Researcher: What surface does this nanobody cover on its target, a nitrogen regulatory protein of the P-II family from Bacteroidota?

The target sequence is: MQMIYCTCNVSVLESLLKIIEENKIRAYQVIDQVTAKNKLGAPRFNDPVWPGYNSAVLLQVKDAEKVDRLAKEIKAFNQNAFNESELVTFCSWNLNHYFFD

The starting nanobody is: QVQLQESGGGVVGPGGSLRLACAFSGRDFSEYVVAWFRQTPGEERDFVAAIYVSGGDTSYGDFVEGRFTITRDNAKNTVNLQMNFLKPEDTADYYCAAKHSYYTEGGKRYWGQGTQVTVSS

Backbone model:
Amino acid sequence: MQMIYCTCNVSVLESLLKIIEENKIRAYQVIDQVTAKNKLGAPRFNDPVWPGYNSAVLLQVKDAEKVDRLAKEIKAFNQNAFNESELVTFCSWNLNHYFFD
Amino acid sequence: QVQLQESGGGVVGPGGSLRLACAFSGRDFSEYVVAWFRQTPGEERDFVAAIYVSGGDTSYGDFVEGRFTITRDNAKNTVNLQMNFLKPEDTADYYCAAKHSYYTEGGKRYWGQGTQVTVSS
């Protein structure tokens, strides 16, 4: 069982959710507005200097093969970006405890 | 096949305005991200603006500085770039590009033929 944490600019959230659904991952939570700073691209602090937000998505996935496939597809999505604001951050870690909803 | 056709290029004086259009055909337009790029001879293409599929979200290159506005019309399958306060450094070939909103086979990008914008005194 792994937790996956993705962040992206709000403009690509729908695309990220489509990738998740196409991989048959049915359990996830969306945080609509997250202030963020990444190594690449402009910060999103929702202020006059750095306007806007990112979003975050948390996924709980049992199947390690689905996690690997999702990671591969998100890498490919990033390689096809028109600009740095389209880049998705992806990380994952093991869960010691998880209860089904 | 996705096909893109640009129009609206021309010659304008500094501080002038132009409206570029990109006609999209061949696939379901509502599933595609559309962008404008520009290129001067001997340079790589520079990102100008993008419009995303949901909510009308947009992104702009830093050099735009609030002067350009990208819009999409899903009923007409068109994307427009309204360019205001044009400067000589905006002189370039402007290209429309499209890609599917999420990764599909090959991540194929589609390009139009380009339309020339010339800003001259």
């Amino acid at each position: 069982m792994q937790m996956i944490y993705c962040t992206c600019n709000v403009s690509v959230l729908e695309s990220l959710l489509k990738i998740i659904e196409e991989n048959k991952i049915r359990a996830y939570q969306v945080i609509d507005q997250v202030t963020a700073k990444n190594k690449l691209g402009a910060p999103r602090f929702n202020d006059p200097v750095w306007p806007g937000y990112n979003s975050a998505v948390l996924l709980q996935v049992k199947d390690a093969e689905k996690v690997d496939r999702l990671a591969k597809e998100i890498k490919a999505f990033n390689q096809n970006a028109f600009n740095e604001s389209e880049l998705v951050t992806f990380c994952s870690w093991n869960l010691n405890h998880y209860f089904f909803d | 096949q996705v096909q893109l056709q640009e129009s609206g290029g021309g010659v304008v004086g500094p501080g002038g305005s132009l409206r570029l259009a990109c006609a999209f055909s061949g696939r379901d337009f509502s599933e595609y991200v559309v962008a404008w790029f520009r290129q001067t001879p001997g340079e790589e293409r520079d990102f100008v603006a993008a419009i995303y599929v949901s909510g009308g979200d947009t992104s702009y290159g830093d050099f735009v500085e609030g002067r350009f506005t990208i819009t999409r019309d899903n009923a007409k399958n068109t994307v427009n770039l309204q360019m205001n306060f044009l400067k000589p450094e905006d002189t370039a070939d402007y290209y429309c590009a499209a890609k599917h909103s999420y990764y599909t086979e090959g991540g194929k990008r589609y390009w139009g033929q380009g339309t020339q914008v010339t800003v001259s005194s």

Modeller: It covers two helical stretches and their adjoining loops, around target residues 10 to 22 and 76 to 86. The target's Phe82 sits among the binder's Val33, Ala35, Phe37, Phe47 and Ala97, with polar contacts around it. Numbering is sequential along each chain and follows no antibody scheme. All the structures and binding outcomes here come from computation, and none is a measurement.

Researcher: What does the binder mutation K108R do?

Modeller: It ranks about the same, so the starting design remains the current lead. Neither lysine nor arginine makes a lasting target contact from this CDR3 position.

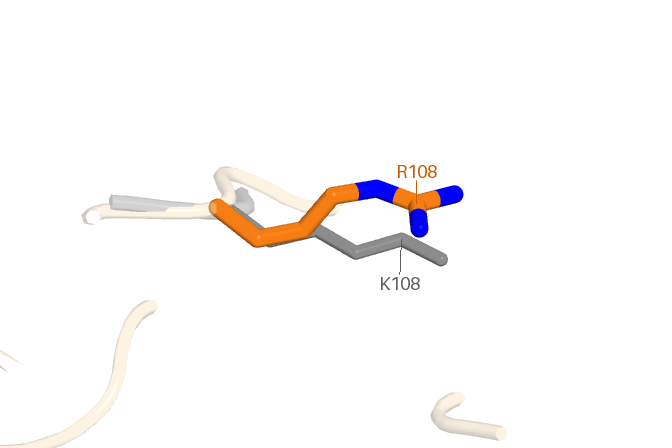
K108R has no target residue near enough to draw; close-ups show the old side chain in gray, the new in orange and target residues in blue. The close-ups each come from a single predicted structure, whose polar contacts are dashed; the description keeps to bonds found in a majority of the models.

Researcher: And K99V, also in CDR3?

Modeller: Predicted affinity decreases sharply. The binder's Lys99 lies against target Phe82, hydrogen-bonds to the Asn80 backbone and forms a salt bridge with Glu86. Valine lacks both the reach and the charge, which may be why the variant has no reliable binding position.

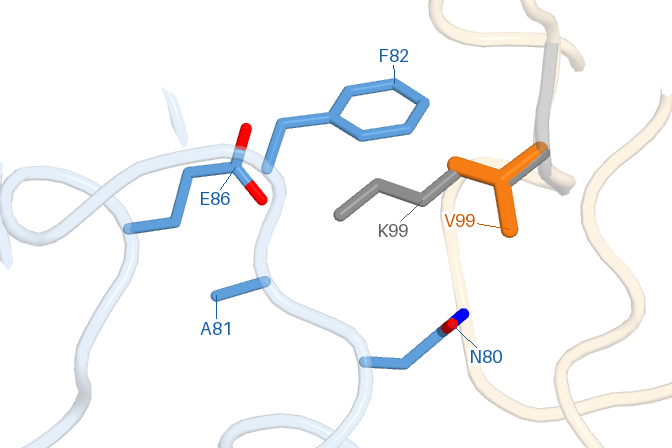
K99V is laid onto the earlier pose beside target Asn80, Phe82 and Glu86.

Researcher: What about S54A/K99V?

Modeller: This also ranks far lower, and its placement is uncertain. Ser54 in CDR2 only grazes target Glu14 in the current lead. K99V alone causes a large drop, so we learn little about the alanine.

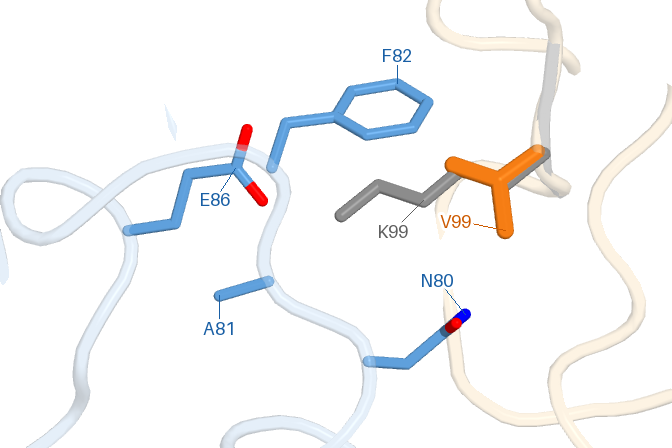
K99V from this pair is overlaid on the earlier pose, with target Asn80, Phe82 and Glu86.

Researcher: How does V53T/R109K fare?

Modeller: It is predicted to strengthen binding and becomes the current lead. Thr53 in CDR2 only brushes target Glu14, as valine does. In CDR3, Lys109 gives up arginine's hydrogen bonds to target Asn80 and Ala81 but rests against Asn80 and Phe82. The binder's Tyr103 gains contact with Asn80, while its Tyr102 leaves Glu22. These shifts don't clearly explain the gain, and neither mutation can be credited alone.

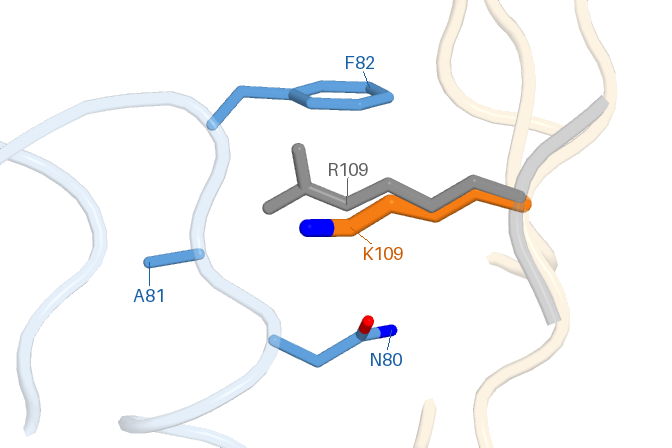
R109K is shown with target Asn80, Ala81 and Phe82.

Researcher: What happens with G107S?

Modeller: Predicted affinity increases greatly, and this is now the current lead. Gly107 in CDR3 makes a backbone hydrogen bond to target Asn80, which serine hardly reaches. The binder's Tyr103 loses its contacts with Ala76, Phe77 and Asn80, while its Thr104 settles against Phe77. Serine is less flexible than glycine and may favor a different loop shape, but the contacts alone don't account for the gain.

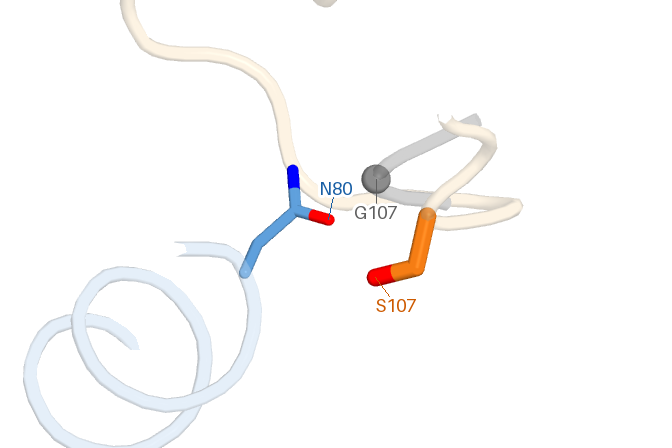
G107S appears beside target Asn80.

Researcher: And Y102D?

Modeller: It is predicted to bind much more weakly. Tyr102 in CDR3 lies along target Ser15 and Lys18. Aspartate forms a salt bridge with Lys18 but loses Ser15, and the binder's Tyr103 replaces Thr104 against Phe77. An exposed charge pair probably cannot make up for the ring's broad contact with the helix.

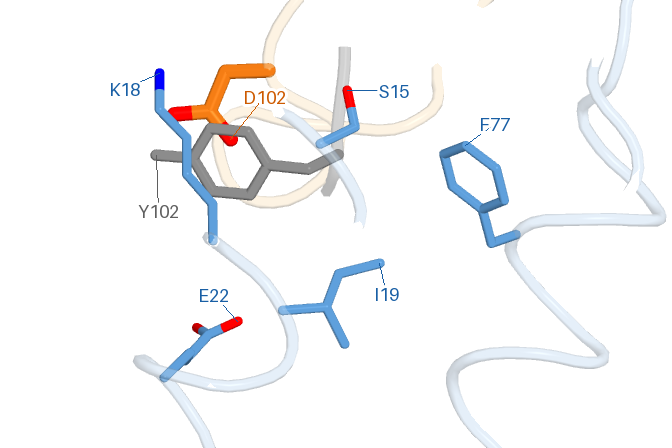
Y102D is shown with target Ser15, Lys18, Ile19 and Glu22.

Researcher: What does Y52H do in CDR2?

Modeller: It ranks far worse, with no dependable placement on the target. Tyr52 rests against target Ser11 and Glu86 and hydrogen-bonds to Asn83 and Glu86. Histidine is aromatic and polar too, but probably too short to make the same bonds.

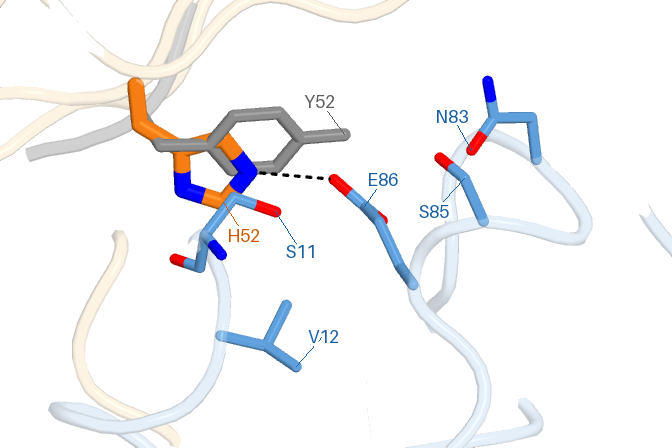
Y52H is drawn with target Ser11, Asn83 and Glu86.

Researcher: How about A97G/Y103L, both in CDR3?

Modeller: The ranking is essentially unchanged, so the current lead stays. Without alanine's methyl group, position 97 has only slight contact with target Phe82, and neither side chain at 103 engages the target consistently. The binder's Tyr102 regains Glu22 and its Lys109 bonds to the Ala81 backbone, perhaps offsetting a small loss.

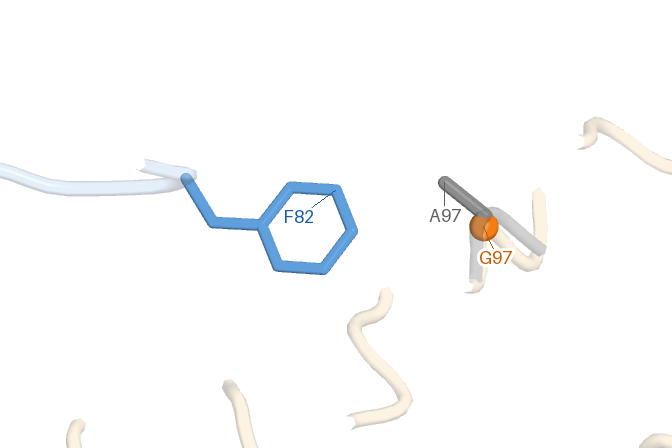
A97G is shown next to target Phe82.

Researcher: And D57Y/S101F?

Modeller: This variant is predicted to bind more tightly and takes over as the current lead. In CDR2, Tyr57 covers target Val10 as well as Ser11, which aspartate already touches. In CDR3, Phe101 keeps the backbone hydrogen bond to target Ser15 and lays its ring against Glu14, Ser15 and Lys18. The binder's Thr53 now bonds to Glu14, and its Tyr102 reaches Ile19 and Glu22. Both new rings plausibly bury more surface, though their contributions can't be separated.

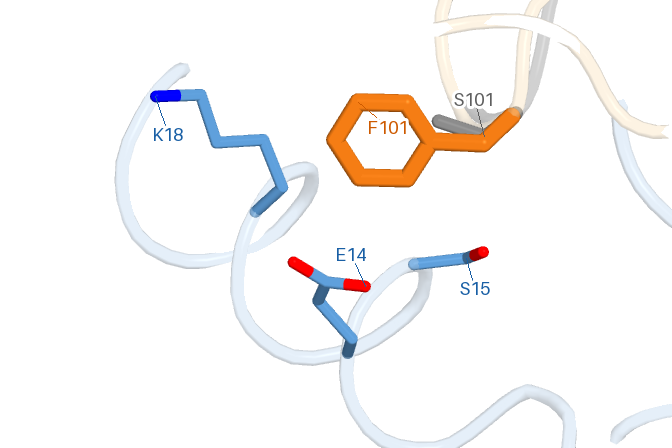
S101F is drawn with target Glu14, Ser15 and Lys18.

Researcher: What comes of F101K/K109I?

Modeller: It is predicted to weaken binding considerably. Lys101 keeps the backbone bond and forms a salt bridge with target Glu14, but the ring's packing is gone. Ile109 still touches Asn80 and Phe82. The binder's Thr53 and Ser59 lose their hydrogen bonds to Glu14 and Ser85. Losing the ring is a plausible cause, but isoleucine may share the blame.

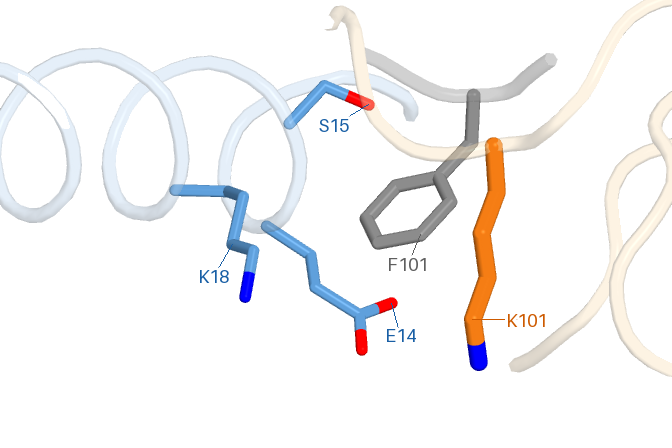
F101K appears with target Glu14, Ser15 and Lys18.

Researcher: What about A35F in CDR1?

Modeller: It ranks much lower, and no trustworthy complex emerges. Ala35 lines the pocket for target Phe82, so a bulky ring there probably fills space the target's own ring needs.

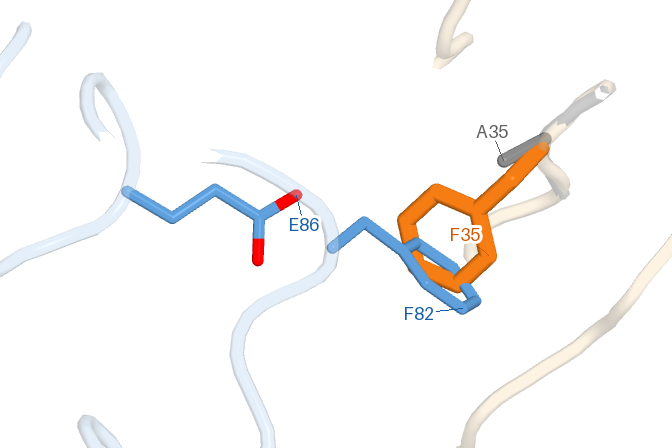
A35F is laid onto the earlier pose near target Phe82 and Glu86.

Researcher: And K99N/Y102R?

Modeller: Predicted affinity decreases steeply, and the binding position is unresolved. Asparagine is too short and neutral to reproduce Lys99's salt bridge with target Glu86, while arginine replaces the ring lying along Ser15, Lys18, Ile19 and Glu22. Either change could be costly.

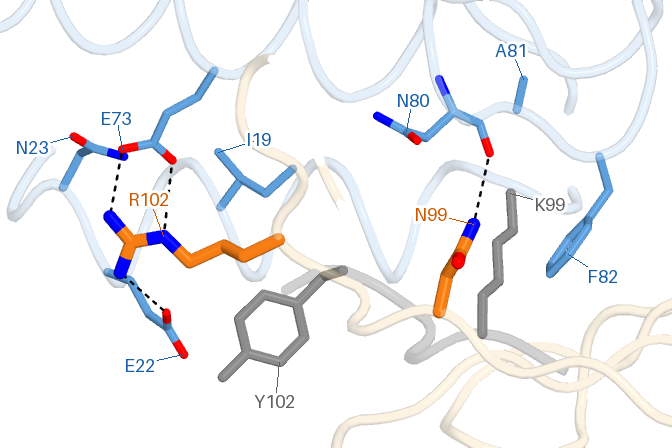
K99N/Y102R is shown with target residues including Ile19, Glu22, Asn80 and Phe82.

Researcher: How does V34M/K99Y do?

Modeller: It ranks far worse, again without a credible placement. Val34 in CDR1 has only marginal contact with target Phe82. Tyrosine at 99 offers bulk but no positive charge for Glu86. That fits the other replacements of Lys99, though methionine's share is unknown.

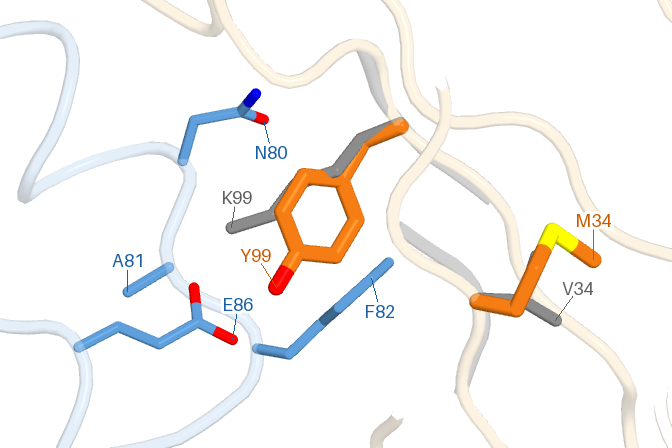
V34M/K99Y is overlaid on the earlier pose beside target Asn80, Phe82 and Glu86.

Researcher: What about Y52S/S54K?

Modeller: It is predicted to bind more weakly. Ser52 keeps none of tyrosine's contacts with target Ser11, Asn83 and Glu86. Lys54 turns serine's hydrogen bond with Glu14 into a salt bridge, while the binder's Thr53 and Ser59 lose their bonds to Glu14 and Ser85. The new charge pair apparently doesn't cover those losses.

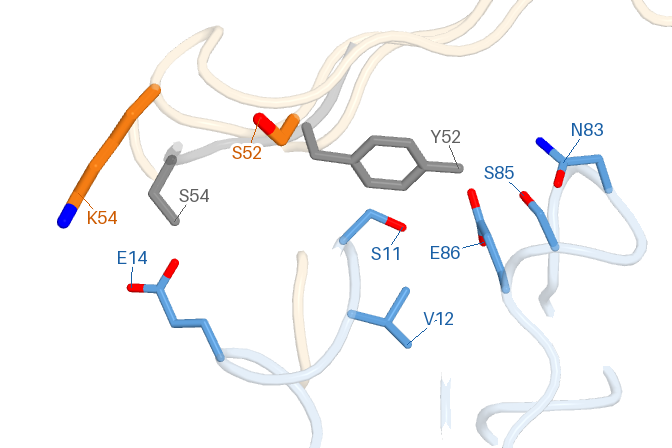
Y52S/S54K is drawn with target Ser11, Glu14, Asn83 and Glu86.

Researcher: And Y57P/Y102R?

Modeller: Predicted affinity decreases by a large margin. Pro57 keeps target Ser11 but loses Val10. Arg102 forms salt bridges with Glu22 and Glu73 and still touches Ile19, but leaves Ser15 and Lys18. The binder's Thr53 and Phe101 lose Glu14, and its Tyr52 loses the bond to Asn83. Reduced packing may outweigh the new charge pairs, and proline could also distort CDR2.

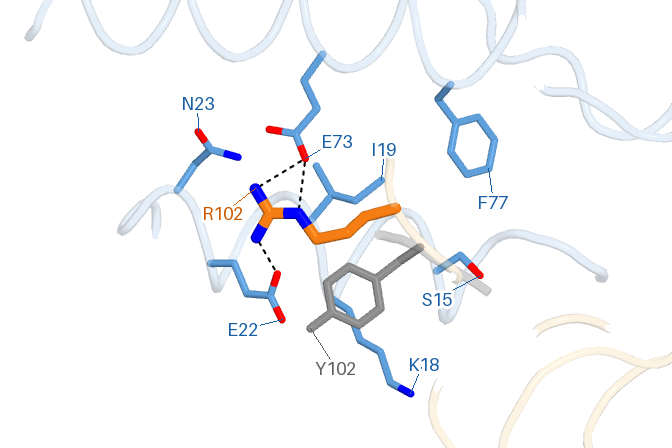
Y102R appears with target residues including Lys18, Ile19, Glu22 and Glu73.

Researcher: What does K108R do in the current lead?

Modeller: It ranks about level and is not kept. Lysine has no persistent target contact and arginine only skims Asn80, so the position still seems peripheral.

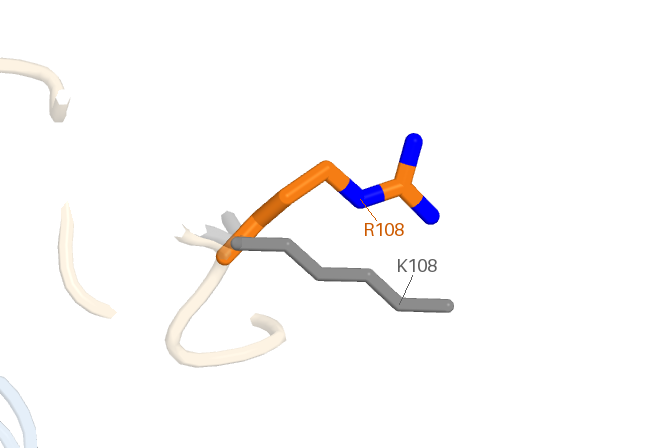
K108R is shown with no target residue close enough to draw.

Researcher: And F101P/K109R?

Modeller: This ranks much worse. Pro101 retains the backbone bond to target Ser15 but loses the packing against Glu14, Ser15 and Lys18, and the binder's Thr53 lets go of Glu14. Arg109 stays against Phe82 and bonds to the Ala81 backbone. The missing ring is again a likely cause, though it isn't isolated.

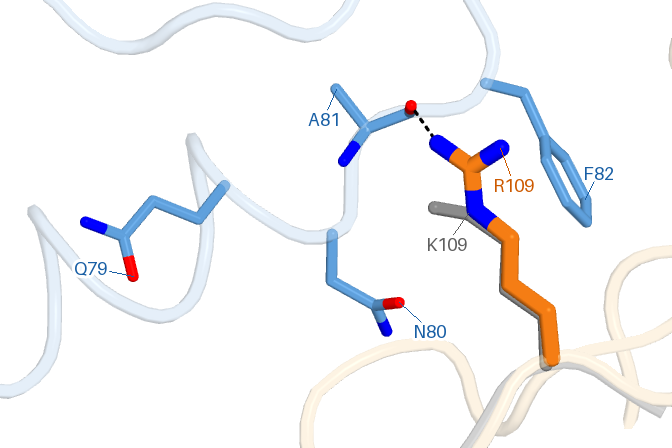
K109R is drawn with target Asn80, Ala81 and Phe82.

Researcher: Which design ranks best overall?

Modeller: The one carrying V53T/D57Y/S101F/G107S/R109K. It ranks far higher than the start, and its interface is predicted with confidence.

Its sequence is: QVQLQESGGGVVGPGGSLRLACAFSGRDFSEYVVAWFRQTPGEERDFVAAIYTSGGYTSYGDFVEGRFTITRDNAKNTVNLQMNFLKPEDTADYYCAAKHFYYTEGSKKYWGQGTQVTVSS

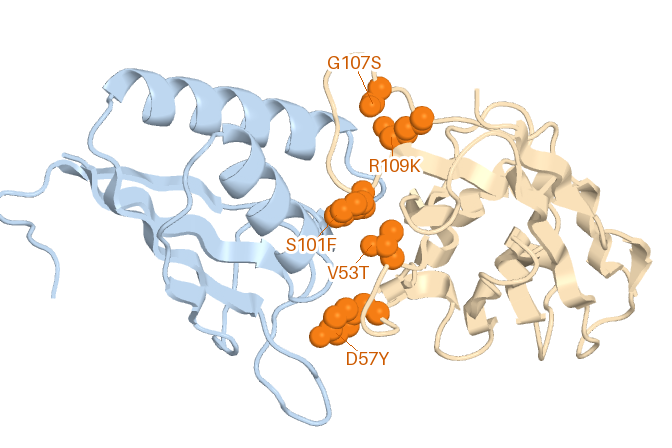
The final complex shows the target in pale blue, the binder in pale orange and the changed side chains as orange spheres.

Researcher: So what does this target want from a binder?

Modeller: The predictions favor an open hydrophobic pocket for target Phe82, lined by the binder's Val33, Phe37, Phe47, Ala97 and a small Ala35. Beside it they favor Lys99, long and positive, and Tyr52, long and hydrogen-bonding, both reaching target Glu86.

They also favor aromatic rings at binder positions 101 and 102 along the Glu14 to Glu22 helix, and at 57 over Val10 and Ser11, though the evidence for 57 and 101 comes from paired mutations. The best design has small hydroxyl side chains at 53 and 54 for Glu14, and Lys109 against Asn80 and Phe82. Serine is strongly preferred to glycine at 107, perhaps for loop shape, while 108 accepts lysine or arginine.

The predictions argue against crowding the Phe82 pocket, replacing Lys99 or Tyr52, and giving up aromatic packing in exchange for salt bridges.